Researcher: A lysine on one helix of the target, the FlgN protein from Rhabdochlamydia, meets two aromatic rings and an aspartate from our starting antibody Fv.

The target sequence is MASQKNWNQLHEEIKINLQKEVYLMRELLANLHQEILDKEHSMQIMQQRQSLLERLNQARELRLVATQKLETLIDPSNKDLKLEQIMPLDDEQTTEVLSLNDQLGALTKKMNQQNIDNQSSLKQQRRLKPKSPRKKTAIATEEKNTSQ

The starting design is VH: EVQLQQSGPELVQPGASVKISCKTSGYTFTDHYMHWVKQSHGKSLEWIGGINPGTGYTSYKQSFKDKATLTVDKSSSTAYMELNSLTSEDSAVYYCATSNFDYWGQGTLVTVSA VL: DILLTQSPAILSVSPGERVSFSCRASQSVGFHLHWFQQRINGSPRLLIEYADVRASGIPSRFSGSGSGTDFTLTINSVESEDIADYYCQQIYSAPFTFGSGTKLEIK

In silico complex, binder last:
């Protein structure tokens, strides 16, 4: 019977993509912070961000599709179950998935705040407009770069 | 999985130079800023600097600008730190770490003999 | 440079007790503060990132709180494997400074 293998595969799919989303959200947060620390490489930082966003959106979509399939297996008439409702209690895998989801929510809040901070900083930088990039010196950054 | 593997311990004489390597795997090297951190025996951690392998851009703590040189080899996914004009004050464990300081190498012990 | 002051230098507790580590920054670092564990002869291990987010694989007994200048790391129920040095680090601006550390001992 493929249902039990489907069930296990869907749980694993949710976990793997949550892990990717958490990782990519951390990378995005570091990338956004680097934007205000490294004024000389803003285009490269934005290009790295676009790649991270595309990969984040892909992982999110795969997770949500797997979640919807699990909801259908549990109750075909109910499509708005929360993650806690579709995972067994006391399963180590279930506990890990719920923890990852909490981490993702927390990082999303930090990301939103960083976006606000960046918009304020970029407006200030435009008023002070740095010299041409032919000066390749010394404004160094400590931002976490994107991985992949 | 992300791994940072550093070169082995170095025993060197004062005035010499040493080049420490940090070989990376499990992620896209050019998308990760790489940090270097010093830890003298019994002391806290001290950030040395970092390098963006995608752009080649480097950043240094002021006290290390004339001491350390950070480079990368993209083809081997390896970061390097060269320390020059070594003195006993440079004896320490040196770490490489990823952008968010979430992955660290195992450390490289440098001992400068008197 | 942003100075991080950790207190106390040594915490000595019994197994199962709740313990809190303090880190104070000389100026606001917003939420850009990390906590690390370093066991004897080990590399630093990221515990808490961005003040209050547990890093991947970190047990739920660890938590962080605070923002701006005052930050706290808490172990809700200390276990023997938690014997280590604990450091805070700001990543708000370069140079990315670390605190002097707090040693955790088990009575």
């Amino acid at each position: 019977m493929a249902s039990q293998k489907n069930w296990n595969q869907l749980h694993e799919e949710i976990k793997i993509n949550l892990q990717k989303e958490v990782y990519l959200m951390r990378e995005l947060l570091a990338n956004l912070h680097q934007e205000i620390l490294d004024k000389e490489h803003s285009m490269q930082i934005m290009q790295q961000r676009q790649s991270l966003l595309e990969r984040l959106n892909q992982a999110r979509e795969l997770r949500l599709v797997a979640t919807q399939k699990l909801e259908t297996l549990i109750d075909p008439s109910n499509k708005d179950l929360k993650l806690e409702q579709i995972m067994p209690l006391d399963d180590e895998q279930t506990t890990e998935v719920l923890s990852l989801n909490d981490q993702l929510g927390a990082l999303t809040k930090k990301m939103n705040q960083q976006n606000i901070d960046n918009q304020s900083s970029l407006k200030q930088q435009r008023r002070l407009k740095p010299k041409s990039p032919r000066k390749k010196t010394a404004i160094a950054t400590e931002e976490k770069n994107t991985s992949q | 999985e992300v791994q940072l593997q550093q070169s082995g311990p170095e025993l060197v004489q004062p005035g010499a130079s040493v080049k420490i390597s940090c070989k990376t795997s499990g992620y896209t090297f050019t998308d990760h800023y790489m940090h270097w951190v010093k830890q003298s025996h019994g002391k806290s951690l001290e950030w040395i600097g970092g390098i963006n392998p995608g752009t080649g851009y480097t950043s240094y703590k002021q006290s290390f600008k004339d001491k350390a040189t950070l480079t990368v080899d993209k083809s081997s996914s390896t970061a390097y730190m060269e320390l020059n004009s070594l003195t006993s004050e440079d004896s320490a464990v040196y770490y490489c770490a990823t952008s968010n300081f979430d992955y660290w190498g195992q450390g490289t012990l440098v001992t400068v003999s008197a | 440079d942003i100075l991080l002051t950790q207190s106390p230098a040594i915490l000595s507790v019994s197994p199962g007790e709740r313990v809190s580590f303090s880190c104070r920054a000389s100026q606001s670092v917003g939420f850009h503060l990390h906590w690390f564990q370093q066991r004897i002869n080990g590399s630093p291990r990221l515990l808490i990132e961005y003040a209050d987010v547990r890093a991947s694989g970190i047990p739920s007994r660890f938590s962080g709180s605070g923002s701006g200048t005052d930050f706290t790391l808490t172990i809700n129920s200390v276990e023997s494997e938690d014997i280590a040095d604990y450091y805070c680090q700001q990543i708000y601006s370069a140079p990315f400074t670390f605190g002097s550390g707090t040693k955790l001992e088990i009575k």

Modeller: Every structure and outcome here is computed, and no experiment confirms the binding described. Numbering runs sequentially along each chain, with antibody residues marked heavy or light. Each variant is made from the reference, the best design so far, and compared with it.

Researcher: What does heavy Ser59Lys do? This CDR-H2 serine has no lasting contact with the target.

Modeller: Predicted binding is essentially unchanged, so the starting design stays the reference. The lysine finds no stable partner either, though the antibody shifts and light Tyr50 reaches target Leu107.

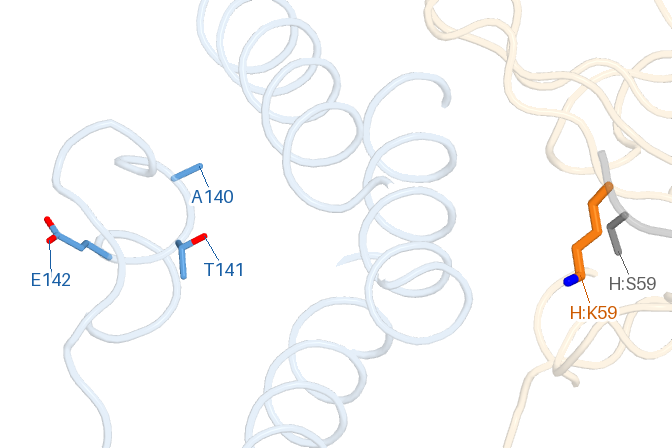
Heavy Ser59Lys, with the old side chain in gray, the new one in orange, and target Ala140, Thr141 and Glu142 in blue. Dashes in these pictures mark polar contacts in a single prediction; the discussion ignores those that don't recur across predictions.

Researcher: Light Asp52, in CDR-L2, forms a salt bridge with that target lysine, Lys110. What about Asp52Leu?

Modeller: That is a large predicted loss, with no reliable placement of the antibody. Leucine is similar in size but uncharged, so the likely cause is that the lysine loses its negative partner.

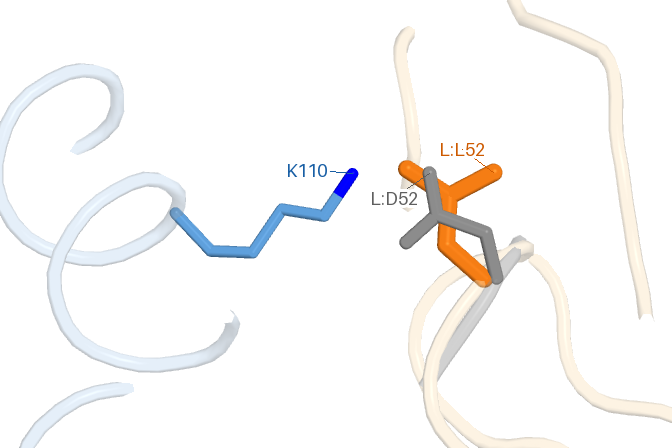
Light Asp52Leu, overlaid on the earlier design's pose, with target Lys110.

Researcher: And light His32Arg + Ser56Tyr? The CDR-L1 histidine lies against target His33 and hydrogen-bonds to Gln114, while the CDR-L2 serine bonds to target Arg26.

Modeller: The pair is expected to hurt, and the complex is too uncertain to show new contacts. Both larger side chains may crowd polar contacts, but neither swap can be blamed alone.

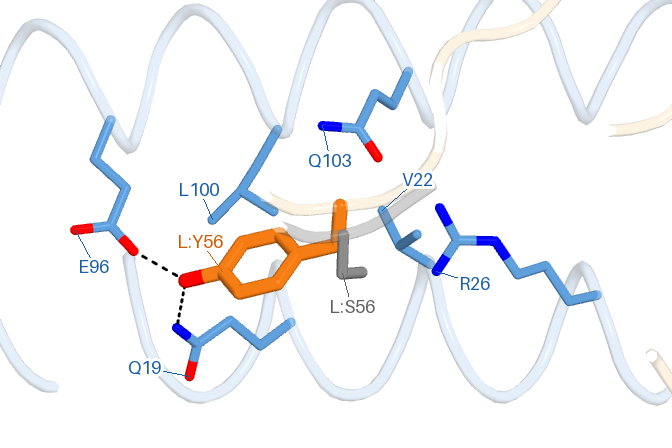
Light Ser56Tyr with target Val22, Arg26, Leu100 and Gln103.

Researcher: Light Tyr50, in CDR-L2, rests on target Leu29 and Lys110. How does Tyr50Glu fare?

Modeller: It is predicted to impair binding severely, again leaving no trustworthy pose. An acid near lysine sounds attractive, but the ring probably covers the leucine and the lysine's hydrocarbon stem in a way glutamate cannot.

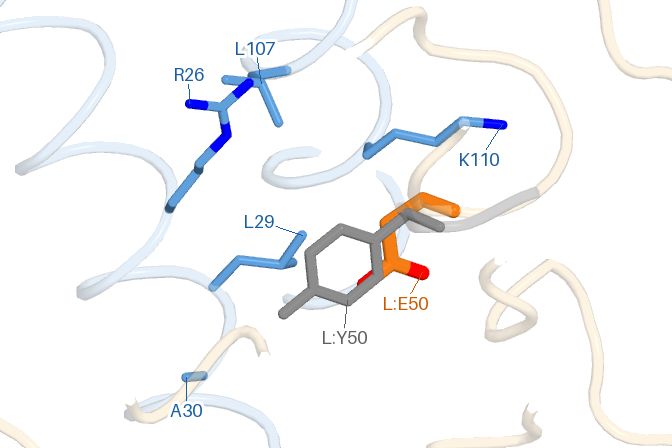
Light Tyr50Glu with target Arg26, Leu29, Leu107 and Lys110.

Researcher: What about light Phe31Tyr, in CDR-L1, where the ring touches target Lys110 and Gln113?

Modeller: A predicted loss, so the starting design remains the reference. Tyrosine keeps both contacts and adds hydrogen bonds to the backbone and side chain of target Gln114, while the pose moves. The contacts don't explain the result, and they show that extra hydrogen bonds guarantee nothing.

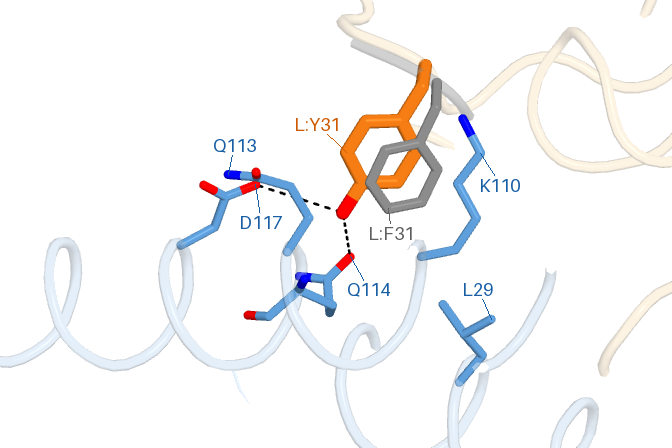
Light Phe31Tyr with target Lys110, Gln113 and Gln114.

Researcher: Heavy Tyr33, in CDR-H1, only grazes target Gln34. What happens with Tyr33Gln?

Modeller: It is predicted to improve binding and becomes the reference. Glutamine makes just as little contact, but the antibody settles differently, bringing heavy Tyr27 onto target Tyr23 and heavy Asp31 onto target Leu52. Removing the bulky ring plausibly lets the rest of the loop fit better.

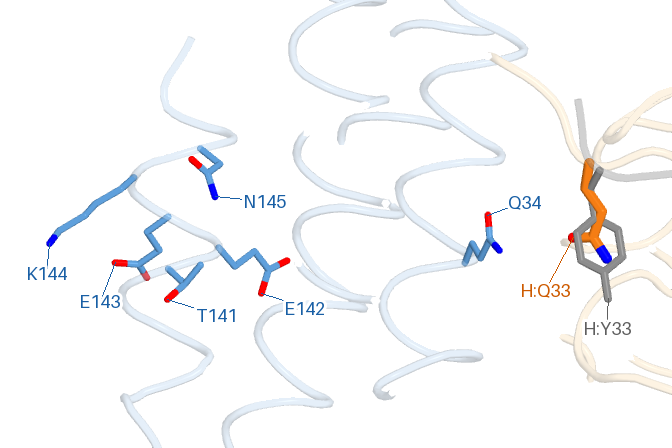
Heavy Tyr33Gln with target Gln34 and the stretch from Thr141 to Asn145.

Researcher: Light Val53, in CDR-L2, now sits against target Ala106, Leu107 and Lys110. What does Val53Ile change?

Modeller: The prediction is neutral, and valine stays. Isoleucine touches the same three residues, so its extra carbon apparently adds little on this nonpolar patch.

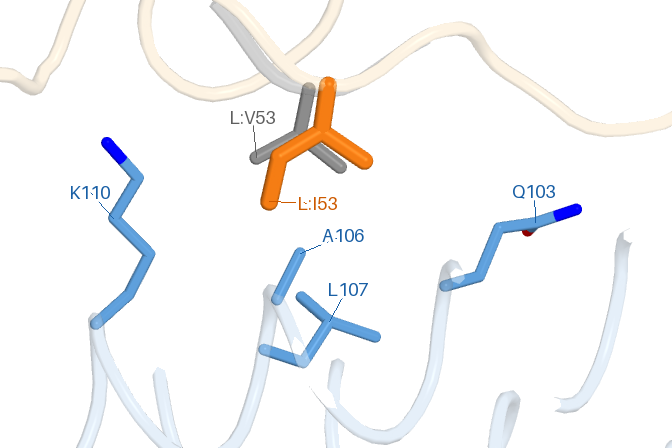
Light Val53Ile with target Gln103, Ala106, Leu107 and Lys110.

Researcher: And light Ala94Asp, in CDR-L3, where alanine makes no consistent contact?

Modeller: This is a predicted gain, carried forward alongside heavy Gln33. The aspartate only brushes target Leu37. Elsewhere, heavy Asn52 gains a hydrogen bond to target Gln34 and light Glu49 meets target Leu107, while heavy His32 leaves target Tyr23. The benefit may be indirect, since the aspartate's own contact doesn't account for it.

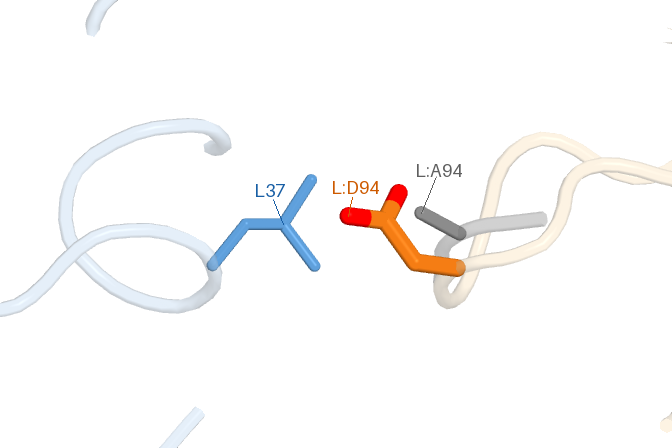
Light Ala94Asp with target Leu37.

Researcher: How about heavy His32Tyr + light Arg54Leu? The CDR-H1 histidine lies against target Glu27, and the CDR-L2 arginine skims target Gln103.

Modeller: Together they are predicted to impair binding. The leucine stays marginal, while the tyrosine contacts target Tyr23 in place of Glu27. Heavy Tyr27 loses that same Tyr23, and heavy Asp31 loses its backbone bond to target Gln48. The new ring may displace its neighbour, though the two swaps aren't separated.

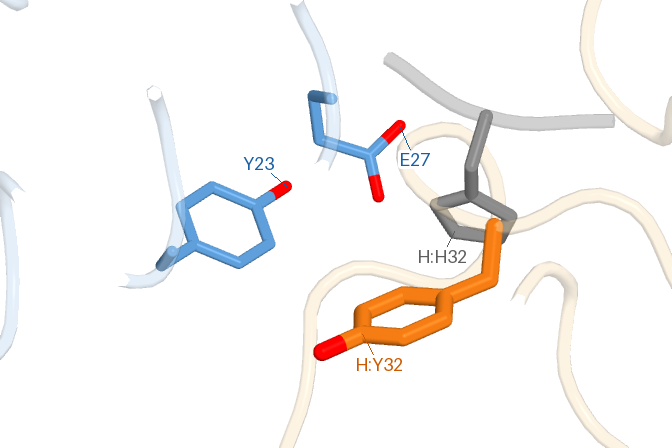
Heavy His32Tyr with target Tyr23 and Glu27.

Researcher: Heavy Gln33 still only grazes target Gln34. What does the reversal, Gln33Tyr, do in this reference?

Modeller: It is expected to hurt, so glutamine stays. Tyrosine now presses on target Gln34, and heavy His32 regains target Tyr23. But heavy Tyr27 comes off that residue, and heavy Asp31 loses hydrogen bonds to target Tyr23 and Gln48. This supports the idea that the whole loop's seating matters more than this position's own contact.

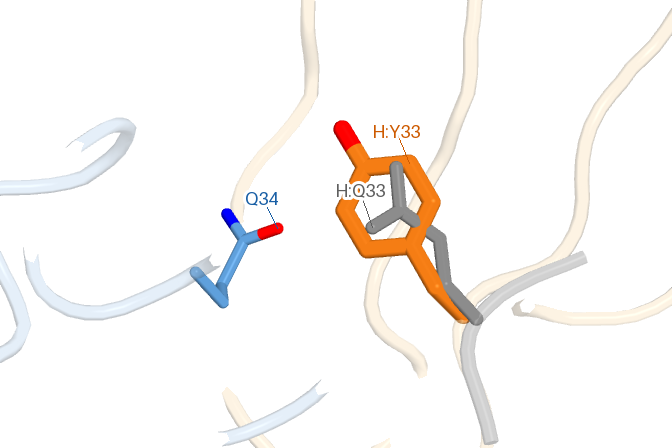
Heavy Gln33Tyr with target Gln34.

Researcher: What about heavy Asp31Ser + Ser99Val? The aspartate hydrogen-bonds to target Tyr23 and Gln48, touches Leu52 and forms a salt bridge with Arg55. The serine, in CDR-H3, bonds to target Glu27.

Modeller: The result is a predicted loss. Heavy Ser31 keeps only glancing contacts, and heavy Val99 trades the hydrogen bond for packing against target Ala30. Heavy His32 picks up a bond to target Glu27, but that apparently cannot offset the polar contacts lost across the two sites.

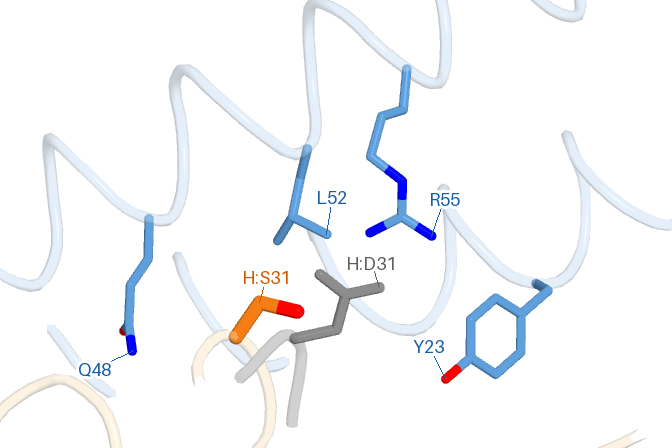
Heavy Asp31Ser with target Tyr23, Gln48, Leu52 and Arg55.

Researcher: Heavy Thr55, in CDR-H2, nestles against target Gln44, Ile45 and Gln48. And Thr55Val?

Modeller: Predicted binding holds level, and threonine is kept. Valine has nearly the same shape, retains those contacts and adds target His41, which suggests the hydroxyl is dispensable.

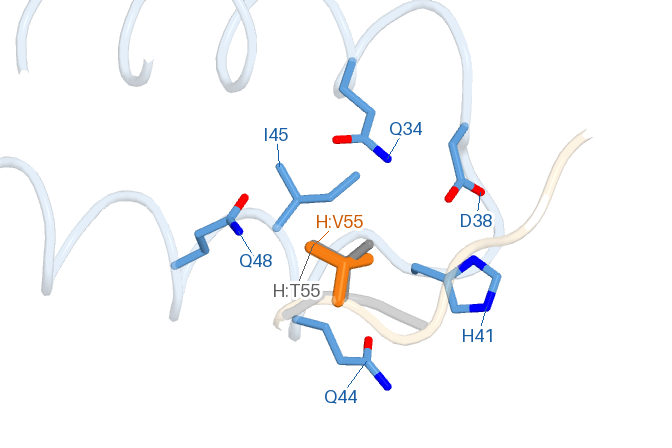
Heavy Thr55Val with target His41, Gln44, Ile45 and Gln48.

Researcher: What of heavy Asp31Asn + Ser99Gly, at the positions that pair with target Arg55 and Glu27?

Modeller: That variant is predicted to impair binding. Asparagine makes only faint contacts, glycine has no persistent one, and heavy Asn52 loses its bond to target Gln34. Since asparagine resembles aspartate without the charge, the salt bridge may matter, but the missing serine hydroxyl could also be responsible.

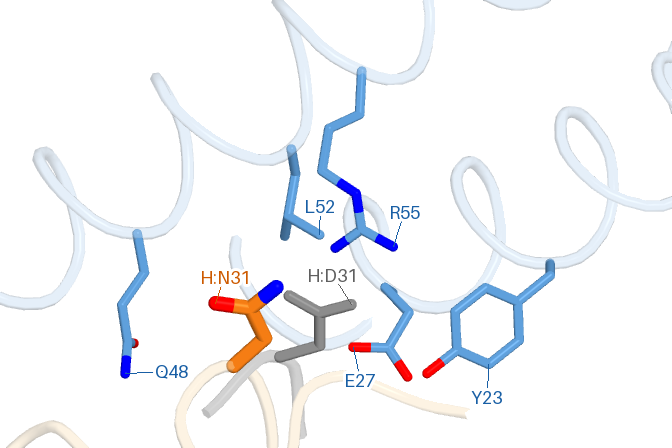
Heavy Asp31Asn with target Tyr23, Glu27, Gln48, Leu52 and Arg55.

Researcher: And heavy His32Phe + light Val53Ala? The histidine touches target Glu27, and the valine covers target Ala106, Leu107 and Lys110.

Modeller: These swaps are expected to hurt, leaving the reference as it is. Phenylalanine still lies on target Glu27, while alanine scarcely reaches target Ala106. Lost nonpolar packing is one plausible cause, and a nonpolar ring beside an acid is another.

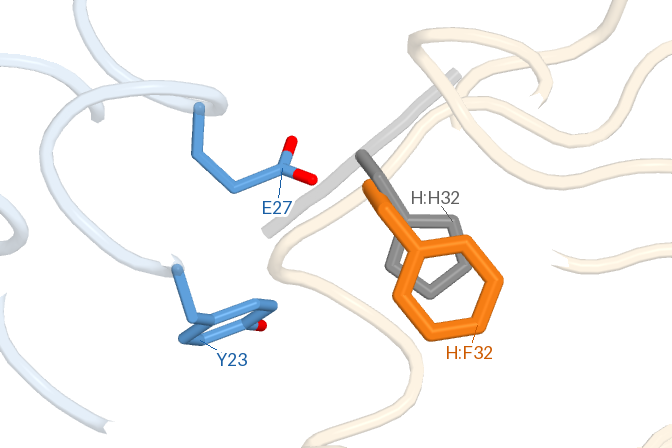
Heavy His32Phe with target Tyr23 and Glu27.

Researcher: How does heavy His32Lys + Tyr57Trp fare? The histidine meets target Glu27, and the CDR-H2 tyrosine rests on target Asp38 and His41.

Modeller: The pair is predicted to improve binding and gives the new reference. Lysine lies along target Tyr23 and Glu27 and forms a salt bridge with the latter, while tryptophan covers target Gln34 and Asp38. The backbones of heavy Gly56 and light Arg54 gain bonds to target His41 and Gln103, respectively. Some contacts go, including a salt bridge from heavy Asp102 to target Arg26. Charge pairing and a broader ring could both contribute, but neither is isolated.

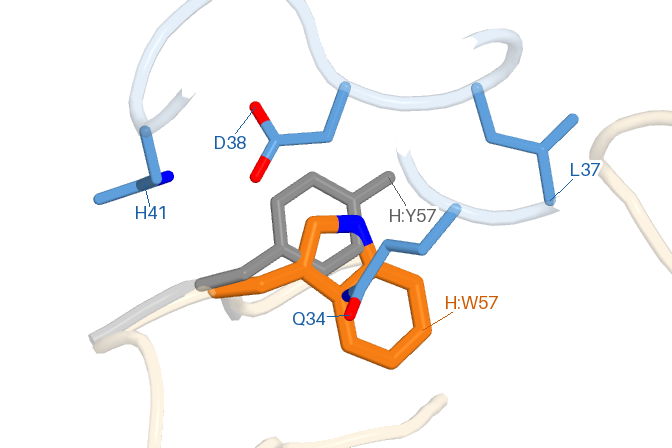
Heavy Tyr57Trp with target Gln34, Leu37, Asp38 and His41.

Researcher: Which design is best overall?

Modeller: That one, carrying heavy His32Lys + Tyr33Gln + Tyr57Trp and light Ala94Asp. It is a large predicted gain over the start, with a confidently modelled interface.

Its sequence is VH: EVQLQQSGPELVQPGASVKISCKTSGYTFTDKQMHWVKQSHGKSLEWIGGINPGTGWTSYKQSFKDKATLTVDKSSSTAYMELNSLTSEDSAVYYCATSNFDYWGQGTLVTVSA VL: DILLTQSPAILSVSPGERVSFSCRASQSVGFHLHWFQQRINGSPRLLIEYADVRASGIPSRFSGSGSGTDFTLTINSVESEDIADYYCQQIYSDPFTFGSGTKLEIK

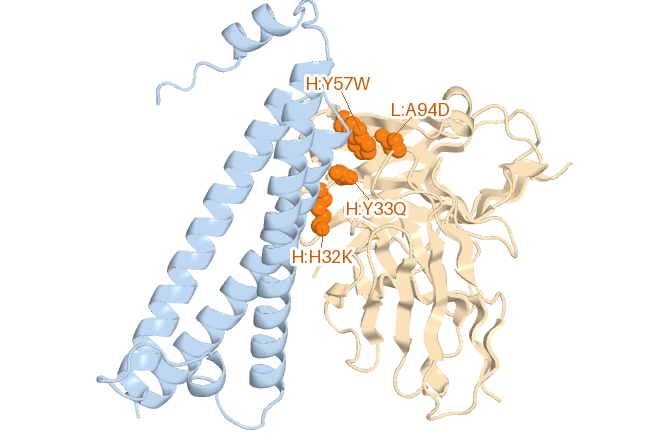
The whole final complex, with the target in pale blue, the antibody in pale orange, and side chains that differ from the start as orange spheres.

Researcher: So what does this target want from a binder?

Modeller: Around target Lys110, the predictions favor an acid at light 52 and an aromatic ring at light 50, where single swaps cost the most. They prefer phenylalanine to tyrosine at light 31 and accept valine or isoleucine at light 53.

On the heavy side, they favor glutamine over tyrosine at 33 and accept threonine or valine at 55. Paired swaps point more tentatively to heavy Asp31 facing target Arg55, heavy Lys32 and Ser99 facing target Glu27, and heavy Trp57 over target Gln34 and Asp38. Light Asp94 is expected to help too, so positions at the fringe deserve attention.

Above all, the predictions argue against removing the charge or the ring beside target Lys110. With less certainty, they disfavor neutralizing heavy 31, putting phenylalanine or tyrosine at heavy 32, shrinking light 53, or enlarging light 32 and 56 together.